# A nanobody against a Bacteroidota FMN reductase-like protein

## The starting design and its site

The starting design is a nanobody (VHH) modelled against a helix and the neighbouring strand of an NADPH-dependent FMN reductase-like domain-containing protein from Bacteroidota.

Target sequence, possibly a single domain: MSEIYTIVSGTNRPGSNTEKVARHYQQVLKSKNITPNFISLEGWKYVDKTPEFVQLESDMLVPATKFIFICPEYNGSIPGVLKLMFDISDYKKVWWGKKALLTGVATGRGGNLRGLEHLTSILHYLRVVVHPNKLPISLVHNLMHGSGDFHDAGTVKAIEMQVEEFIQF

Starting nanobody: EVQLVESGGGLVQPGGSLTLSCAASGFDFSRNFRAWYRQAPGKKRELVAGISASGKTYYMDSVKGRFTISRDNAKNSVYLQMNSLRAEDTAVYYCATLPKVEGELHKVWGQGTLVTVSS

Predicted starting complex, target first:
Amino acid sequence: MSEIYTIVSGTNRPGSNTEKVARHYQQVLKSKNITPNFISLEGWKYVDKTPEFVQLESDMLVPATKFIFICPEYNGSIPGVLKLMFDISDYKKVWWGKKALLTGVATGRGGNLRGLEHLTSILHYLRVVVHPNKLPISLVHNLMHGSGDFHDAGTVKAIEMQVEEFIQF
Amino acid sequence: EVQLVESGGGLVQPGGSLTLSCAASGFDFSRNFRAWYRQAPGKKRELVAGISASGKTYYMDSVKGRFTISRDNAKNSVYLQMNSLRAEDTAVYYCATLPKVEGELHKVWGQGTLVTVSS
């Protein structure tokens, strides 16, 4: 059974650094001949399980075997819209038995450590196996051009190694 | 390429009825969410009604009991029956769907059809 990757950009804020980082992960996977599914929560308004969410769930969440979550820290935790996605999804079909890689995004020095641990706890409850190389990216606005391309070689290398480990996971 | 073509808009008196139609080309509409949105002048576009690939329907609260969404998979079409129309239903109505292209869901819009409810 082939692996199906789904990247989740876990914020509803438009033009976010989170989505720019998620696009970098998309490019890294594509460079390894893996074409992932990509979900942006930008502009997310789903409180209920609308038909639009049902299609997203059936096309993008249920078929995934591996998830990559790119997530900022809001108020010491994950963004509320990301939690809502977990809460309205069909948890057995979507989450059970899946694997996840986590990357935190922050403009501050703290690097999203609390948000990453909260997300880990949620995913473990949902029976998702979280890869141990959880990467916090602090001061992310200093590591990228305005276009979203990373200019920091250390960060690029850390992401490449993390993704390669996850492919083998 | 995906195209959506709406029809059936027009001028109608309060309490009247209209049926909007949307035909899709360039993809299989039956496997996708189909929806009607509307946008009144100066307001944000809002979801009015939707129907999933499995046939489950959704309606905004203000139109429940008055509007009915339906589909015809053989004609690759979706319809909105609008009854008991009110002045606040005046808007441009857009058909929309959400095809998956290269691993991403992309919302595709029609050009819109104007519904005017006026005495």
């Amino acid at each position: 059974m082939s692996e199906i990757y789904t990247i989740v950009s876990g914020t509803n804020r438009p033009g976010s650094n989170t989505e720019k980082v998620a696009r970098h992960y998309q490019q890294v996977l594509k460079s390894k001949n893996i074409t992932p599914n990509f979900i942006s929560l930008e502009g997310w308004k789903y409180v209920d399980k609308t038909p639009e969410f049902v299609q997203l769930e059936s096309d993008m969440l249920v078929p995934a075997t591996k998830f990559i979550f790119i997530c900022p820290e809001y108020n010491g935790s994950i963004p509320g819209v990301l939690k809502l996605m977990f809460d309205i999804s069909d948890y057995k079909k979507v989450w059970w038995g899946k694997k996840a890689l986590l990357t935190g995004v922050a403009t501050g020095r703290g690097g999203n450590l609390r948000g990453l641990e909260h997300l880990t706890s949620i995913l473990h409850y949902l029976r998702v196996v979280v890869h141990p190389n959880k990467l916090p990216i602090s001061l992310v606005h200093n590591l990228m051009h305005g276009s979203g391309d990373f200019h920091d070689a250390g960060t690029v290398k850390a992401i490449e190694m993390q993704v390669e480990e996850f492919i083998q996971f | 390429e995906v195209q959506l073509v709406e029809s059936g808009g027009g001028l109608v008196q309060p309490g009247g009825s209209l049926t909007l139609s949307c035909a899709a080309s360039g993809f299989d509409f039956s496997r996708n969410f189909r929806a009607w949105y509307r946008q009144a002048p100066g307001k944000k576009r809002e979801l009015v009604a939707g129907i999933s690939a499995s046939g489950k329907t959704y309606y905004m609260d203000s139109v429940k009991g008055r509007f009915t969404i339906s589909r015809d998979n053989a004609k690759n079409s979706v319809y909105l029956q609008m009854n008991s129309l009110r002045a606040e239903d005046t808007a441009v109505y857009y058909c929309a769907t959400l095809p998956k292209v290269e691993g991403e869901l992309h919302k595709v819009w029609g050009q819109g059809t104007l519904v005017t409810v006026s005495s």

Numbering runs sequentially along each chain and follows no antibody convention. All structures and effects described here are computed predictions, not measurements.

The binder's N32 and F33 in CDR1, framework Y37 and Y58 in CDR2 gather around target helix residues P51, E52 and Q55. CDR3 meets the same helix through L98, K100, L105 and K107. It also pairs the backbone of G103 with target F38 and forms a salt bridge from E104 to target R23.

Each step mutates the template, meaning the best design so far, and is compared with it.

## The helix face and the strand edge

Step 1, K107R, makes no appreciable predicted difference. Arginine forms the same salt bridge to target E52 as lysine, so either positive side chain appears to serve. The template keeps K107.

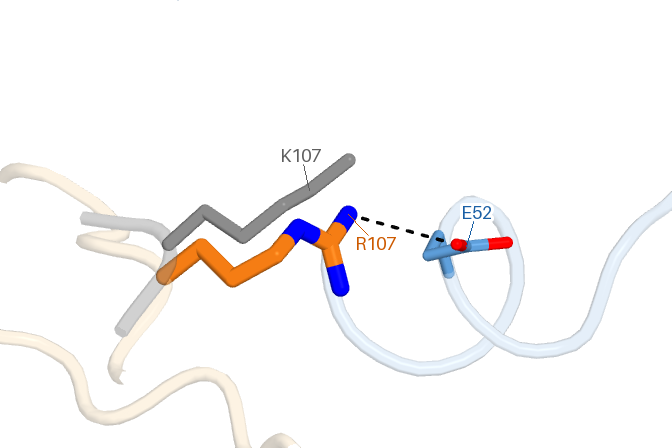
K107R beside target E52, with the old side chain gray, the new one orange and target residues blue. These views use one predicted model apiece and draw its polar contacts as dashes; the description keeps to bonds found in a majority of the models.

Step 2 combines S52T and P99I for a predicted gain, and both enter the template. In CDR2, serine only grazes target P51, whereas threonine rests against P51 and V54. In CDR3, I99 gives up proline's faint contact with target Q55. Hydrogen bonds from binder N32 to target Q55 and binder Y37 to target E52 disappear. Threonine's extra methyl plausibly suits the nonpolar patch, but neither mutation is tested alone.

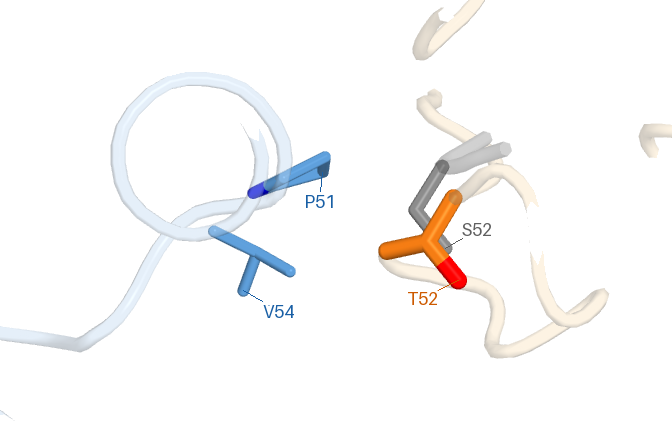
S52T with target P51 and V54.

Step 3, E102Y with G103S, leaves the prediction level and is set aside. Y102 loses glutamate's light touch on target T35 and P36, while S103 keeps the backbone pairing and adds a hydrogen bond to the target P36 backbone. Binder Y37 regains its bond, but those from K100 to target D59 and E104 to target Q26 go, so the changes may cancel.

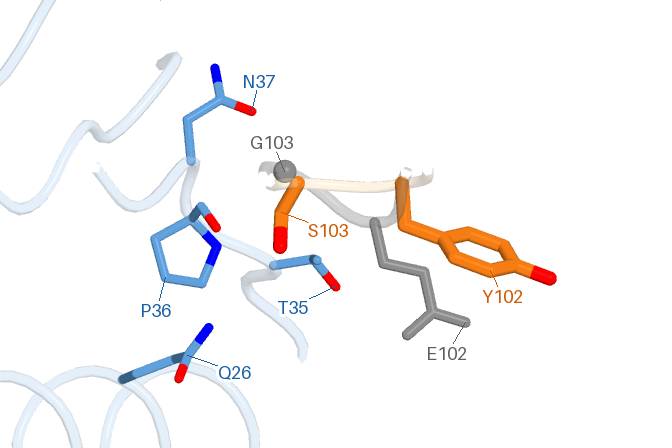
G103S and E102Y with target Q26, T35, P36 and N37.

In step 4, T52F brings neither predicted gain nor loss, and threonine stays. The ring covers the same target residues, P51 and V54. Nearby, binder Y37 and L47 gain contacts while N32 and F33 shed some, suggesting that the bulk fits without net benefit.

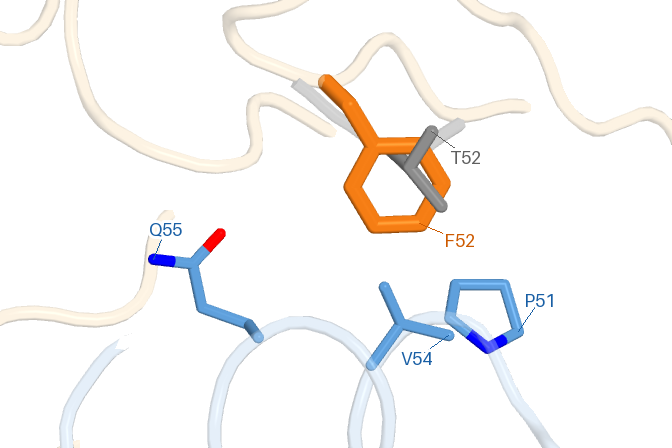
T52F with target P51, V54 and Q55.

## Along CDR3

Step 5 pairs K100R with E102N and gives a predicted loss, so neither is kept. R100 retains the hydrogen bond to target N37 but lacks lysine's contacts with target M60 and the D59 backbone. N102 loses the marginal contact with target T35 and P36. These changes do not establish which mutation is responsible.

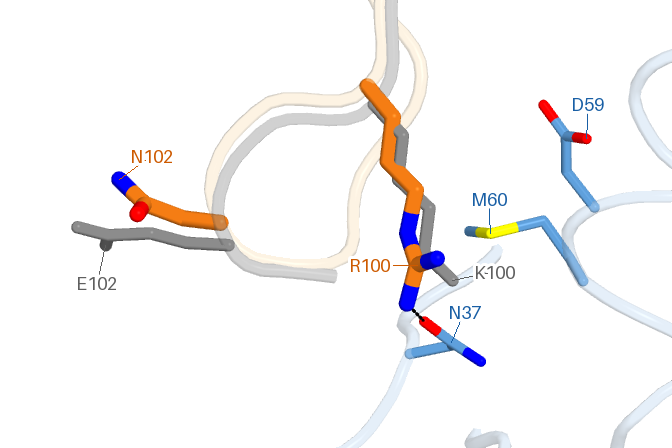
K100R and E102N with target N37, D59 and M60.

Step 6, F29S with G103Y, yields a predicted gain and becomes the template. Position 29 in CDR1 has no stable target contact before or after. Y103 preserves the backbone bond to target F38 and lays its ring across T35, P36 and N37, a surface glycine has no side chain to cover. Binder Y37 recovers its bond to target E52, while E104 loses its bond to target Q26. The added packing is a plausible explanation, though F29S may contribute.

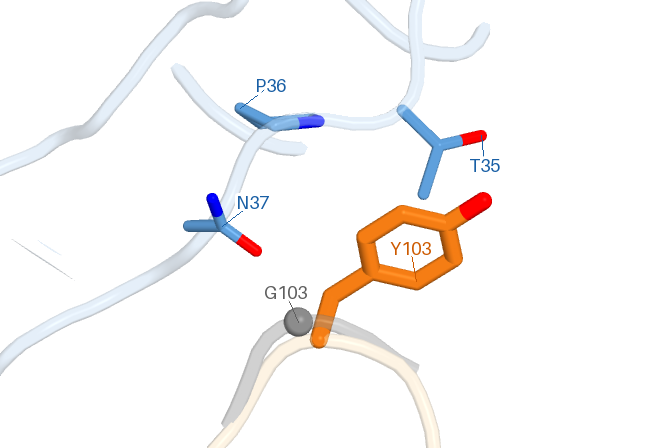
G103Y with target T35, P36 and N37.

With L105V and K107Y, step 7 produces a large predicted loss and is dropped. Leucine touches target L56 and M60, but the shorter valine reaches only M60. Tyrosine replaces lysine's salt bridge and packing at target E52 with a hydrogen bond. Reduced nonpolar contact, lost charge pairing or both could be responsible.

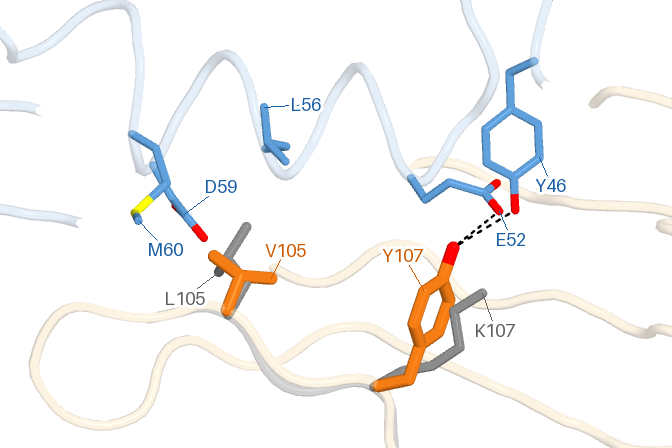
L105V and K107Y with target Y46, E52, L56, D59 and M60.

Step 8 introduces L98E and L105E, and the predicted loss is again large. The variant cannot be placed reliably on the target, so its contacts are unknown. In the template, which stands, L98 lies against target E52 and Q55, and L105 against L56 and M60. Glutamates would probably be poor partners for this partly nonpolar, acidic helix.

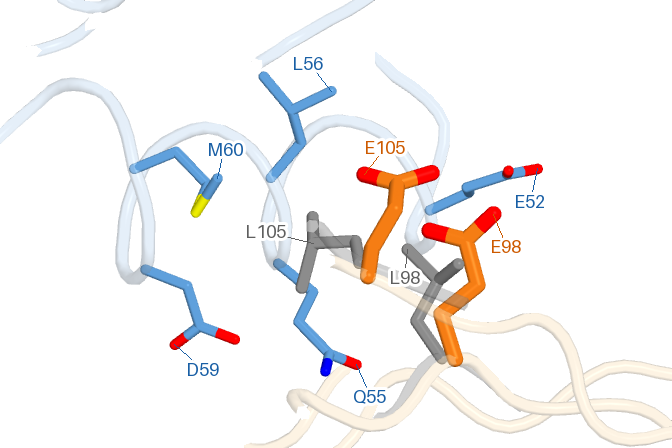
L105E and L98E laid onto the template's pose, with target E52, Q55, L56, D59 and M60.

In step 9, E104R alone causes a large predicted loss. Contact with target F38 survives, but the salt bridge to target R23 gives way to positive charges close together. A new salt bridge to target E19 evidently does not compensate, and E104 stays.

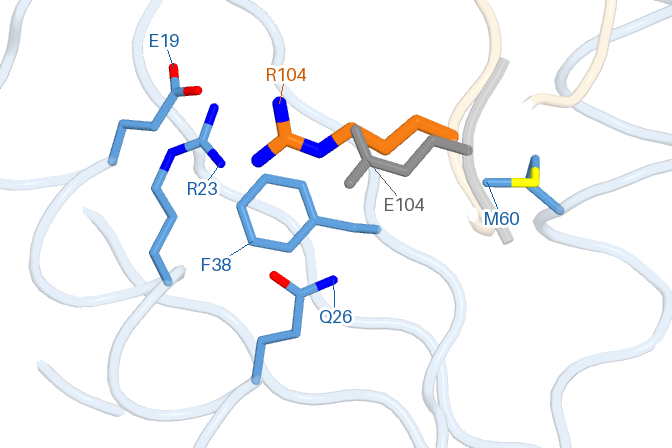
E104R with target E19, R23, Q26, F38 and M60.

Step 10, K100Y, also ends in a large predicted loss and is discarded. Like lysine, tyrosine hydrogen-bonds to target N37 and touches M60, and it adds packing against N37. The contacts do not explain this result.

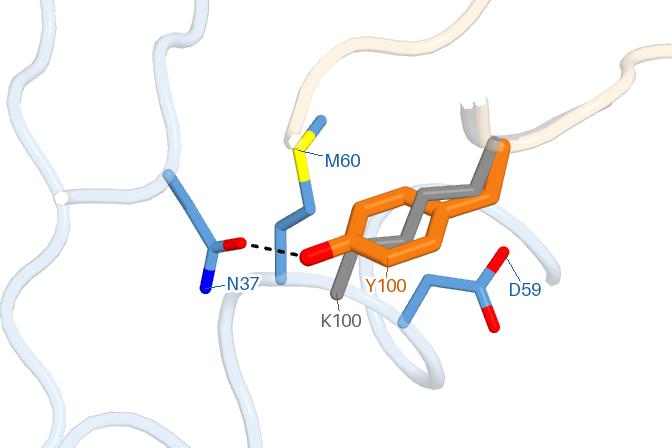
K100Y with target N37, D59 and M60.

Step 11 makes K100R and Y103F, with essentially no predicted change, and the template holds. R100 keeps lysine's contacts with target N37 and M60 and adds a bond to the D59 backbone. F103 reproduces tyrosine's contacts, which suggests that the hydroxyl is dispensable.

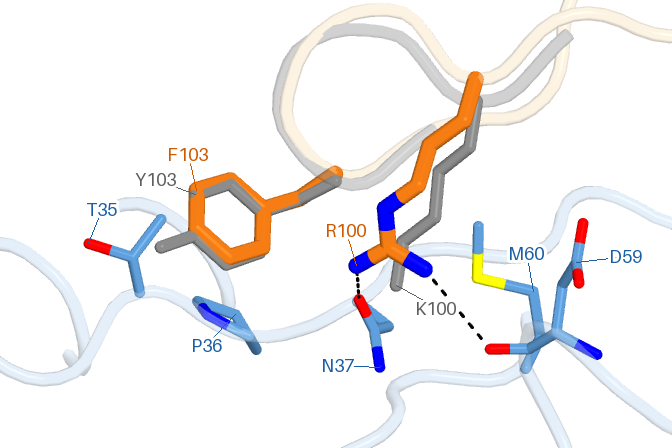
Y103F and K100R with target T35, P36, N37, D59 and M60.

## CDR1 and CDR2 around target P51

Step 12, F33P with T52V, is a large predicted loss and is not carried forward. Valine meets target P51 and V54 as threonine does. P33 still touches target P51 and Q55 but loses the E52 contact and the backbone hydrogen bond to Q55. Binder L98 loses its own backbone bond to Q55 too. Proline lacks an amide hydrogen and restricts the backbone, making it the likelier cause, although it is not isolated.

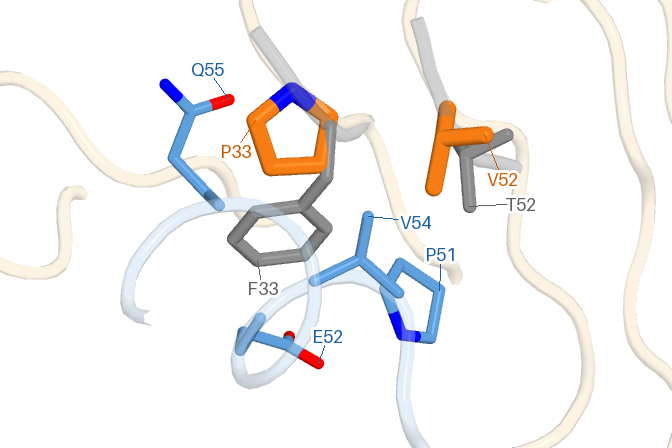
F33P and T52V with target P51, E52, V54 and Q55.

In step 13, F33A gives a predicted gain and joins the template. Alanine keeps the contacts with target P51, E52 and Q55, including the backbone bond, so the ring appears unnecessary. A smaller residue may sit more comfortably, but the unchanged contacts leave the reason open.

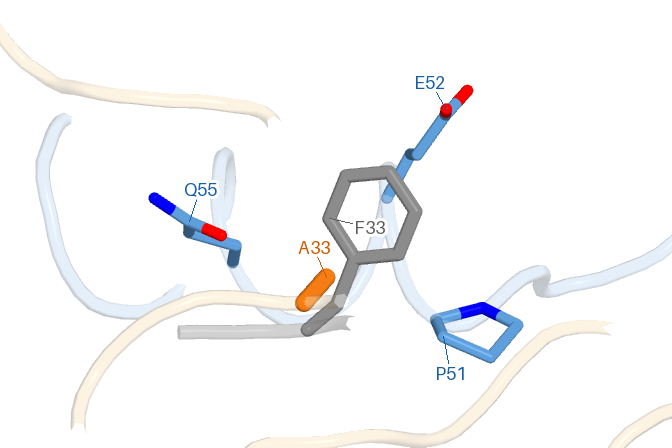
F33A with target P51, E52 and Q55.

Together in step 14, G50D and Y58S bring a large predicted loss, leaving the template unchanged. D50 presses against target P51, which glycine only brushes. S58 gives up tyrosine's contact with target D48 and scarcely reaches P51. Binder A33, Y37 and L47 also lose contacts with target Q55, E52 and T50, respectively. Removing the ring and crowding a charge against P51 may each unsettle this patch.

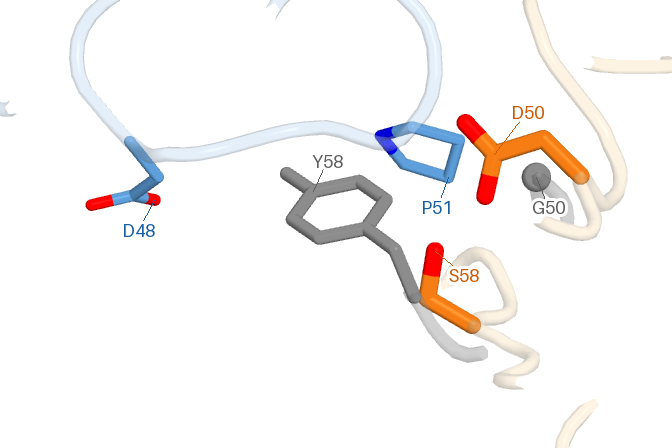
Y58S and G50D with target D48 and P51.

## Around target N37 and M60

Step 15 tries Y103N with L105E and shows a predicted loss, so both are left behind. N103 keeps the backbone pairing and target P36 contact and hydrogen-bonds to N37, but no longer covers T35. E105 still reaches target L56 and M60 and bonds to Q55, yet brings its charge close to D59. Binder L47 and L98 also lose some packing. Repulsion and reduced coverage could both outweigh the new bonds.

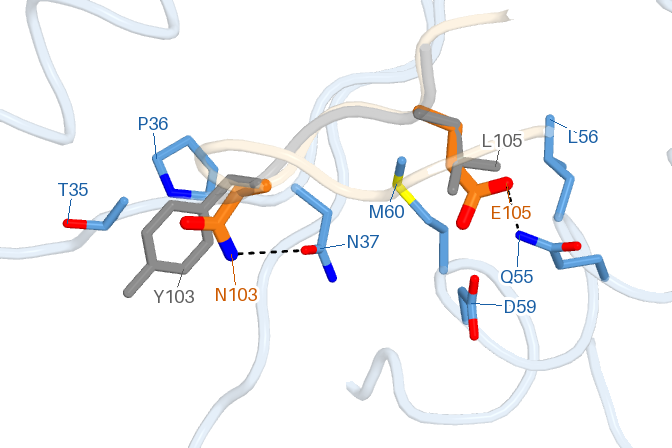
Y103N and L105E with target T35, P36, N37, Q55, L56, D59 and M60.

Step 16, K100P, is predicted to be about neutral, and lysine remains. Proline makes no lasting target contact, so lysine's interactions with target N37 and M60 seem dispensable, unless a stiffer loop offsets their absence.

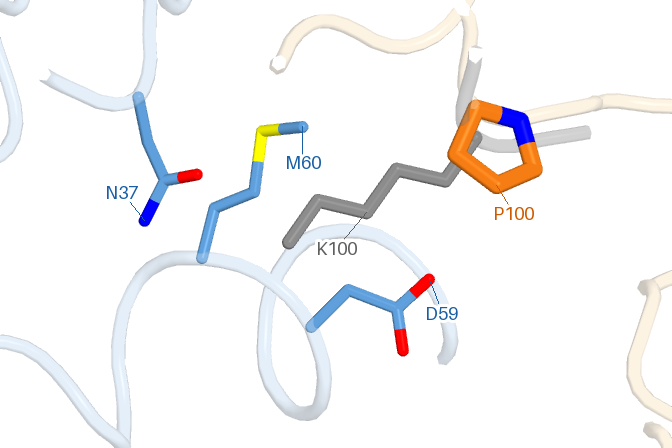
K100P with target N37, D59 and M60.

Step 17 combines G50L and L105I, at a large predicted loss, and neither is adopted. No dependable arrangement of the complex emerges, so there are no new contacts to compare. Leucine might crowd target P51 where glycine leaves room, or isoleucine's branching might fit target L56 and M60 poorly.

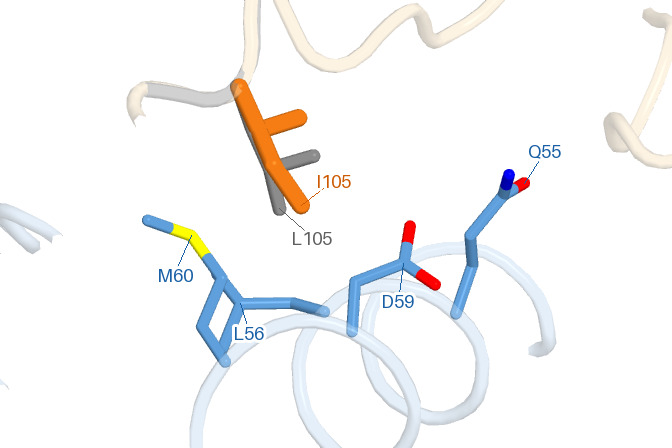
L105I with target Q55, L56, D59 and M60.

## The interface as a whole

The best design in the series is the template from step 13, carrying F29S, F33A, S52T, P99I and G103Y. It shows a large predicted gain over the start, and its interface is modelled with confidence.

Final nanobody: EVQLVESGGGLVQPGGSLTLSCAASGFDSSRNARAWYRQAPGKKRELVAGITASGKTYYMDSVKGRFTISRDNAKNSVYLQMNSLRAEDTAVYYCATLIKVEYELHKVWGQGTLVTVSS

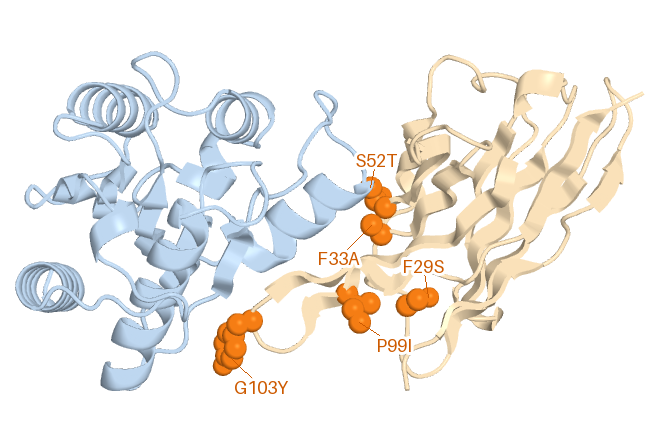
The whole final complex, with the target pale blue, the binder pale orange and side chains that differ from the start as orange spheres.

Along the target's strand edge, the predictions favor an aromatic ring at binder position 103, with its backbone paired to target F38, and glutamate at 104 facing target R23. Against the helix they favor leucines at binder 98 and 105, and lysine or arginine at 107 for target E52. Around target P51 and Q55, they favor alanine at binder 33 with its backbone bond intact, glycine at 50, threonine or phenylalanine at 52 and tyrosine at 58, supported by framework Y37 and L47.

On the binder, the predictions argue most directly against arginine at 104 and tyrosine at 100, although 100 tolerates proline. Evidence from paired mutations also counts against proline at 33, aspartate or leucine at 50, serine at 58, glutamate at 98, and replacing L105 with valine, isoleucine or glutamate.